Side-chain substitutions in a nanobody designed against a bacterial globin

The target was a bacterial globin with the sequence: MTLPKAQYGQGDATYQAAGKFEGILKLVVAFYGYMDTLPEAQHIRAMHPKDLELSIDKLACFLSGWMGGPRLYREKYGVIAIPSAHSHLNIGSAERDAWLMCMEKALADQDYSTDLQGYLLKQLAVPAERCRNLD

The starting nanobody, numbered sequentially along its chain, was: EVQLVESGGGVVQPGGSLRLSCAASGFILSENPMYWYRQAAGIERELIAAIAPSGVKYYVDSVKGRFTISRDNSENTMYLQMNSLRAEDTGLYYCATILRVDPSPAKEYWGQGTLVTVSS

Co-folded model of the target and the binder:
């Protein structure tokens, strides 16, 4: 897997490459679909409400701003730091890895280049690790 | 050959209901994410509902509570039940999917659309 080109991470280039908000939403729906079905994800799934609709909207809105697009999470849900939003959860290495596995599979399902898939997965490992609070 | 064919559009009064269908061929609908979009005149096409292979569903706020996405896997068909229709729901409705054909990257596939007109 090659690292992404320099244009990713500049301005809104990542957001545009991901297909703007609706591309991100499609990614997030796939992601939670995997969380709902993969055995490795059962523990992180249990940390979420039974109905994932709000979780989908929150993550999609967060990723919009994170990718350099509109800061939709702040607009709709207010300002929140990702680690503090997860501080009440028991998140170890297995949970972080399962989260990233779901994302990797969801990325592969999208109309994304392998360069974009690799870039996003590597960069998303950063906030995923920041949520980890157990060894 | 991958094809998506929408049907069920028509003219309906405000407050009425319509059920749209999206018949899929060339792939297994239940194994892939499926989407409904709509496009009003002069406006960008917008995603309004989605269903993941697991059955996880999402609706944008403007249709939540009024529209229901579902599928019949034995008929390889997705549906959109539209209730309490409003004039602003008027537009061309598309279904779509994203498929990966090994070894190629995933690609979007779209239907031709079905027209829904809500008028008194």
């Amino acid at each position: 897997m090659t690292l992404p080109k320099a244009q990713y991470g500049q301005g809104d280039a990542t957001y545009q490459a991901a297909g703007k908000f609706e591309g991100i939403l499609k990614l997030v729906v796939a992601f939670y679909g995997y969380m709902d079905t993969l055995p490795e994800a059962q523990h992180i799934r249990a940390m979420h409400p039974k109905d994932l609709e709000l979780s989908i909207d929150k993550l999609a809105c967060f990723l919009s701003g994170w990718m350099g697009g509109p800061r939709l999470y702040r607009e709709k849900y207010g300002v929140i730091a990702i680690p503090s939003a997860h501080s009440h959860l028991n998140i170890g290495s297995a949970e972080r890895d399962a989260w990233l596995m779901c994302m990797e599979k969801a990325l592969a399902d999208q109309d994304y280049s392998t360069d974009l898939q690799g870039y996003l997965l590597k960069q998303l490992a950063v906030p995923a690790e920041r949520c980890r609070n157990l060894d | 050959e991958v094809q998506l064919v929408e049907s069920g559009g028509g003219v309906v009064q405000p407050g009425g209901s319509l059920r749209l269908s999206c018949a899929a061929s060339g792939f297994i609908l239940s194994e892939n994410p499926m989407y409904w979009y709509r496009q009003a005149a002069g406006i960008e096409r917008e995603l309004i509902a989605a269903i993941a292979p697991s059955g996880v569903k999402y609706y944008v706020d403007s249709v939540k509570g009024r529209f229901t996405i579902s599928r019949d896997n034995s008929e390889n068909t997705m549906y959109l039940q539209m209730n309490s229709l409003r004039a602003e729901d008027t537009g061309l409705y598309y279904c779509a999917t994203i498929l990966r054909v090994d070894p190629s990257p995933a690609k979007e596939y779209w239907g031709q659309g079905t027209l829904v007109t809500v008028s008194s």

All structures and outcomes described here were computed, and none was confirmed by experiment.

The first trial made the CDR2 substitution Y58F, and the predicted interaction kept about the strength of the starting design, which remained the template. Tyr58 had rested against target Leu25, Ile56 and Asp57 and hydrogen bonded to Asp57. Phenylalanine gave up that bond but kept the packing and added target Val29, suggesting that the ring mattered more than its hydroxyl.

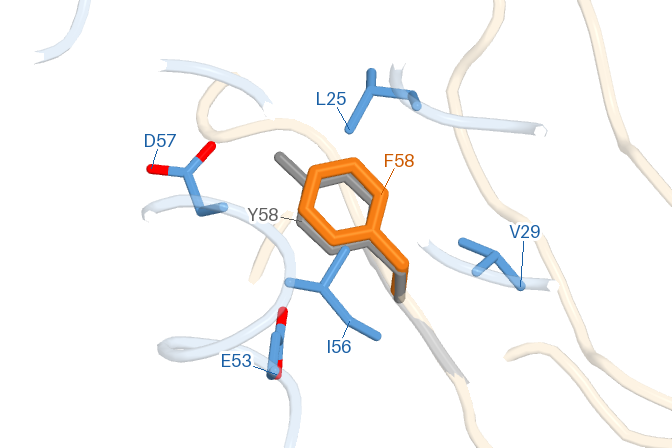
Y58F beside target Leu25, Val29, Glu53, Ile56 and Asp57, with the old side chain gray, the new one orange and target residues blue. These views use one predicted model apiece and draw its polar contacts as dashes; the discussion ignores those that don't recur across predictions.

With Y58R, I98A and A106H applied, binding was predicted to be greatly reduced. The variant could not be placed reliably on the globin. It lacked both the ring that had covered target Leu25 and Ile56 and the isoleucine that had met target Lys26, but no single substitution could be blamed.

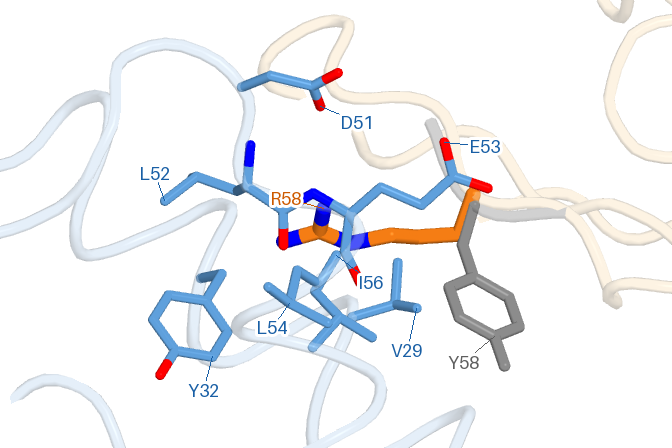
Y58R, laid onto the template's pose, near target Val29, Tyr32, Leu52, Glu53 and Ile56.

With Y35R, I98T and R100Y, the nanobody was expected to grip the target far worse, and no dependable complex emerged. Binder Tyr35 and Ile98 had both lain against target Lys26, whereas Arg100 had only grazed target Ala108. Disturbed packing around the lysine was one possible cause.

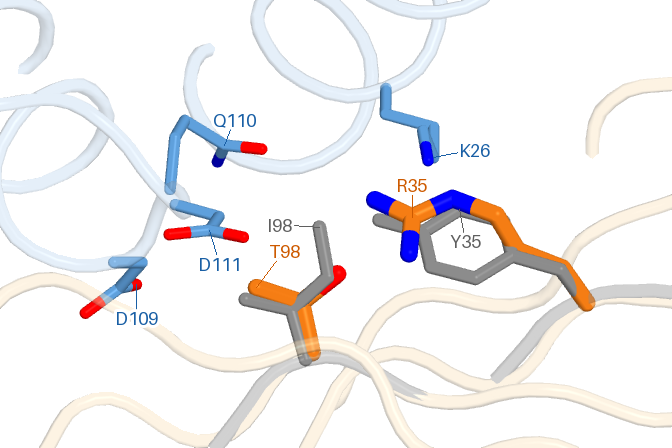
Y35R and I98T, laid onto the template's pose, with target Lys26, Asp109, Gln110 and Asp111.

The modelled interface after Y35E, in CDR1, was much less stable, with no well-defined binding arrangement. Although glutamate could in principle pair with target Lys26, an opposite charge apparently could not replace an aromatic ring lying against the lysine.

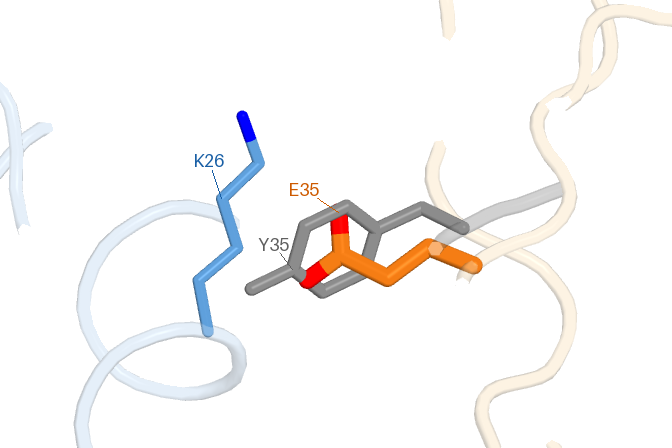
Y35E beside target Lys26.

Predicted binding after K107S was about the same, and the template was retained. Neither lysine nor serine at this CDR3 position made a persistent contact with the globin, which probably explained the tolerance.

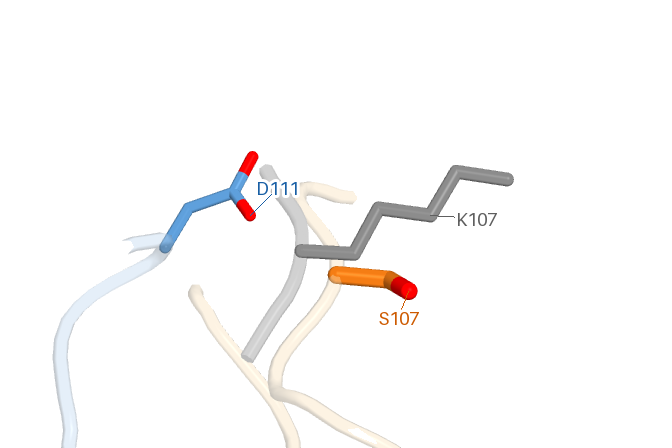
K107S with target Asp111.

The computed interaction of the variant carrying Y35R, S54G and I98A lost much of its strength against the template, and its placement was uncertain. Binder Ser54 had only brushed target Gly33, Asp36 and Thr37, so the changes beside target Lys26 seemed the likelier cause, although this trial did not separate them.

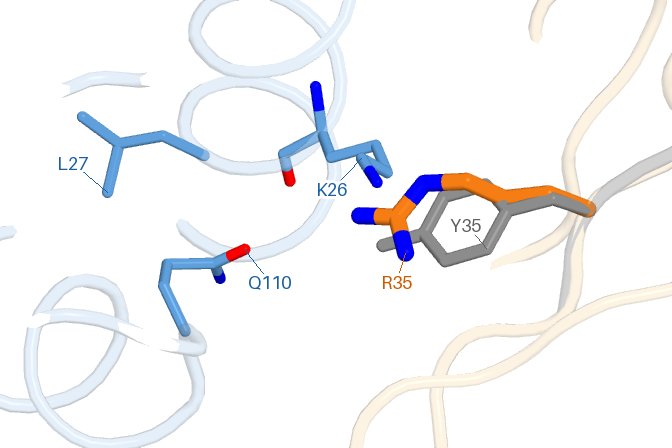
Y35R, laid onto the template's pose, with target Lys26, Leu27 and Gln110.

With E31R, D102G and E108T applied, predicted binding was enhanced, and the variant became the template. Binder positions 31 and 102 had no lasting target contact before or after. In CDR3, Glu108 had formed a salt bridge with target Lys26, whereas Thr108 hydrogen bonded to Asp111 in a target loop. Each substitution also removed a negative charge, which may have suited a site rich in acidic residues, but their individual contributions remained unknown.

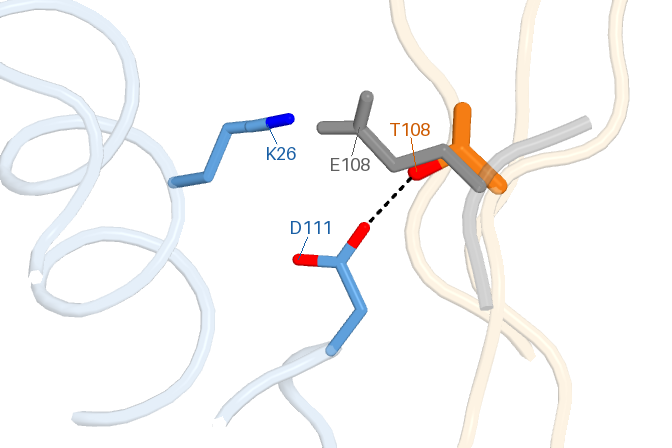
E108T with target Lys26 and Asp111.

With A52T, R100M and T108R, the nanobody was predicted to hold the target far less well, and no trustworthy pose was found. In the template, Arg100 had hydrogen bonded to the backbone of target Ala108, and Thr108 to target Asp111. Replacing these partners, or crowding target Val29 and Gly33 with a branched residue at position 52, could have contributed.

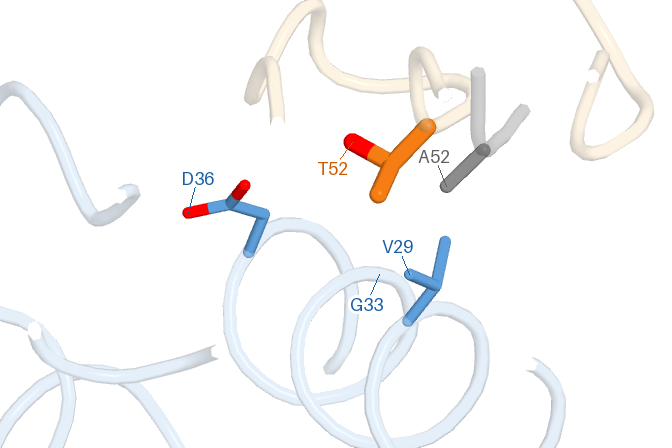
A52T with target Val29, Gly33 and Asp36.

The modelled interface after A52M was less stable. Ala52, in CDR2, had made only glancing contact with Val29 and Gly33 on a target helix. Methionine packed against both and against target Ala30, but binder Ala50 lost its contact with Val29. The longer side chain may have kept the neighbouring surface from seating closely.

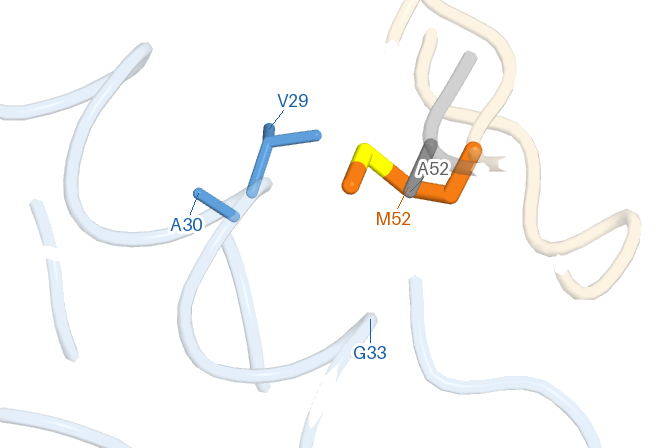
A52M with target Val29, Ala30 and Gly33.

Computed binding after V56W was much weaker, and the complex had no reliable geometry. Val56, also in CDR2, had fitted against target Asp36 and Leu52, in a space that was probably too tight for an indole ring.

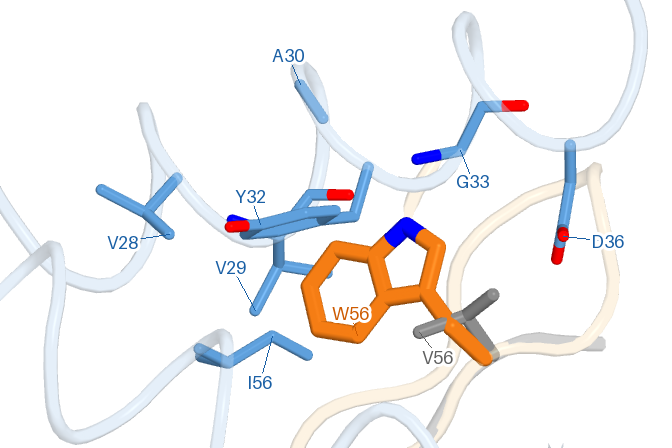
V56W, laid onto the template's pose, near target Val29, Tyr32, Gly33, Asp36 and Ile56.

The predicted interaction of the A106K variant gained greatly in strength over the template, and the substitution was carried forward. Ala106, in CDR3, had merely skimmed the target from Ala108 to Asp111. Lysine packed against target Asp109 and formed a salt bridge with it, so its reach and positive charge plausibly explained the gain. Elsewhere, binder Tyr58 picked up target Val29, while binder Ser54 lost its hydrogen bond and packing with target Asp36, and binder Val56 parted from target Leu52.

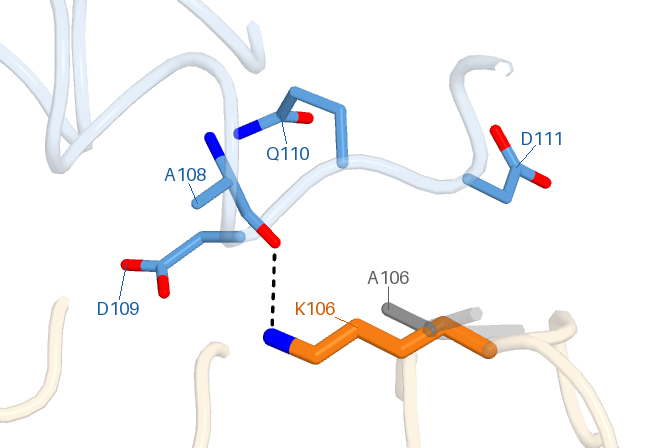
A106K with target Ala108, Asp109, Gln110 and Asp111.

With P33N applied, binding was expected to improve, and this variant became the template in turn. Pro33, in CDR1, had made no consistent contact, whereas asparagine lay against target Ala30 and hydrogen bonded to target Asp109. Its amide offered a donor that proline lacks, probably reinforcing the hold on the aspartate already paired with binder Lys106.

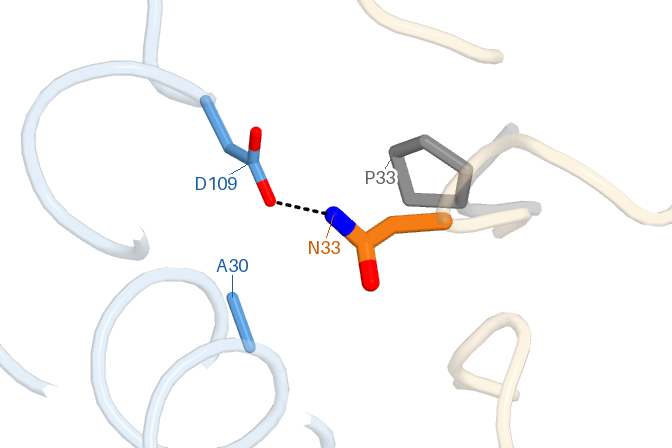
P33N with target Ala30 and Asp109.

With A52N, the modelled nanobody gripped the target worse. Unlike the lightly touching alanine, asparagine packed against target Val29 and hydrogen bonded to its backbone. However, binder Ser54 and Val56 both lost contact with target Gly33, and Val56 also left target Tyr32. As with methionine, a larger residue here seemed to gain its own contacts at its neighbours' expense.

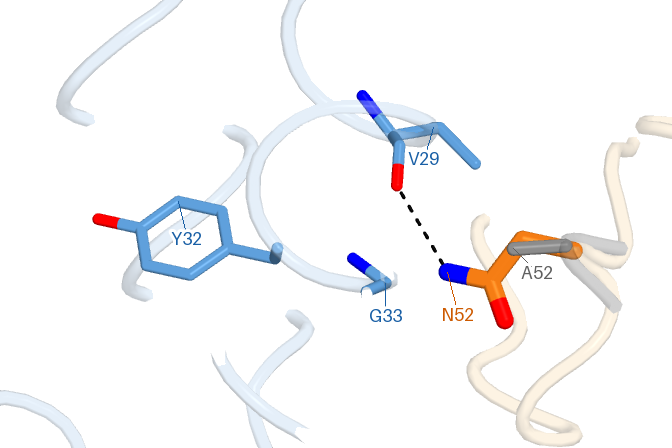
A52N with target Val29, Tyr32 and Gly33.

The interface after Y35R alone was predicted to be far less stable, and no credible binding mode emerged. Arginine would replace the ring against target Lys26 with a like charge. Since glutamate had also been highly unfavourable, loss of the tyrosine's packing was a better common explanation than repulsion.

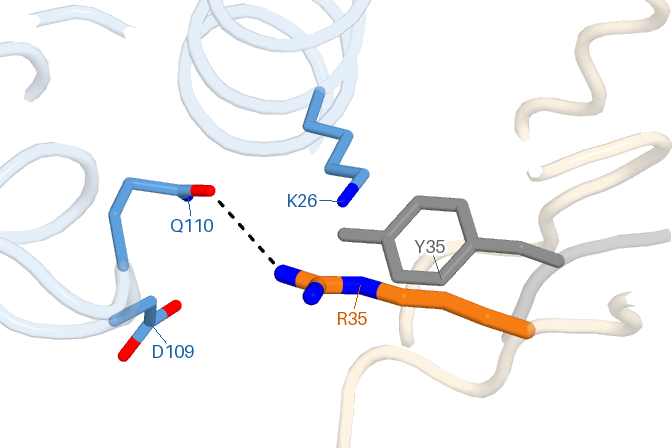
Y35R with target Lys26, Asp109 and Gln110.

Predicted binding after N33P, S104G and K107P was much weaker. Restoring proline at position 33 removed the contacts with target Ala30 and Asp109. Gly104 came lightly against target Gln110, Tyr112 and Thr114, where serine had held no stable contact, and Pro107, like the lysine before it, only grazed target Asp111. Binder Lys106 lost its packing and salt bridge with Asp109, and binder Ile98 left Gln110. Binder Arg100 took over the Asp109 contacts and hydrogen bonded to target Tyr34, apparently without compensating. Losing Asn33 probably contributed, although a rearranged CDR3 may have done so too.

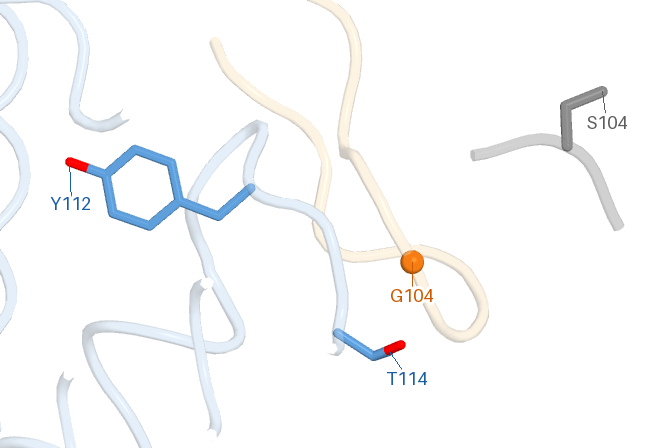
S104G, with the old binder laid onto the new pose, near target Tyr112 and Thr114.

The best design overall carried E31R, P33N, D102G, A106K and E108T. Its interface was modelled with confidence, and it was predicted to bind far better than the starting nanobody. Its sequence was: EVQLVESGGGVVQPGGSLRLSCAASGFILSRNNMYWYRQAAGIERELIAAIAPSGVKYYVDSVKGRFTISRDNSENTMYLQMNSLRAEDTGLYYCATILRVGPSPKKTYWGQGTLVTVSS

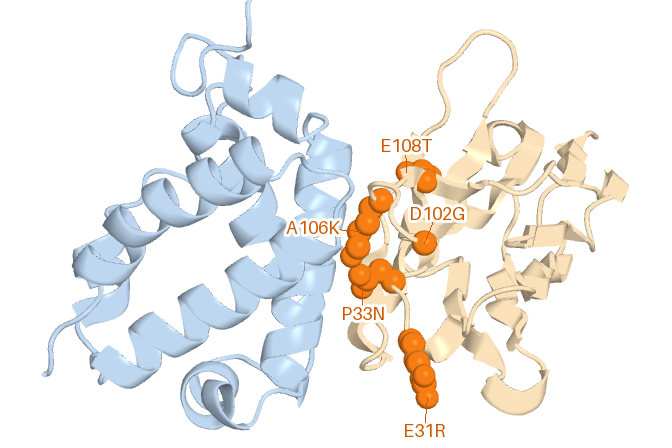
The whole final complex, with the target pale blue, the binder pale orange and side chains that differ from the start as orange spheres.

The predictions favoured a binder that fitted closely against the globin's helices while offering positive or hydrogen-bonding groups to its acidic residues. On the helices, this meant Tyr35 against target Lys26, an aromatic ring at position 58 over target Leu25, Val29 and Ile56, a small alanine at 52 and a compact valine at 56. Untested binder residues completed that surface: Tyr37 and Leu47 met target Glu22, Ala50 met Val29, the Tyr59 backbone and Lys64 engaged Glu53, and Asp61 paired with Lys76.

At target Asp109, the predictions favoured lysine at binder position 106 and asparagine at 33, each supported by a single substitution. Binder Ile98 and Thr108 met the adjoining target loop, although the threonine was favoured only as part of a group. The changes to avoid were a charged residue in place of Tyr35, added bulk at 52 or 56 even where it created new contacts, and combinations that drew Asn33 and Lys106 out of contact with Asp109.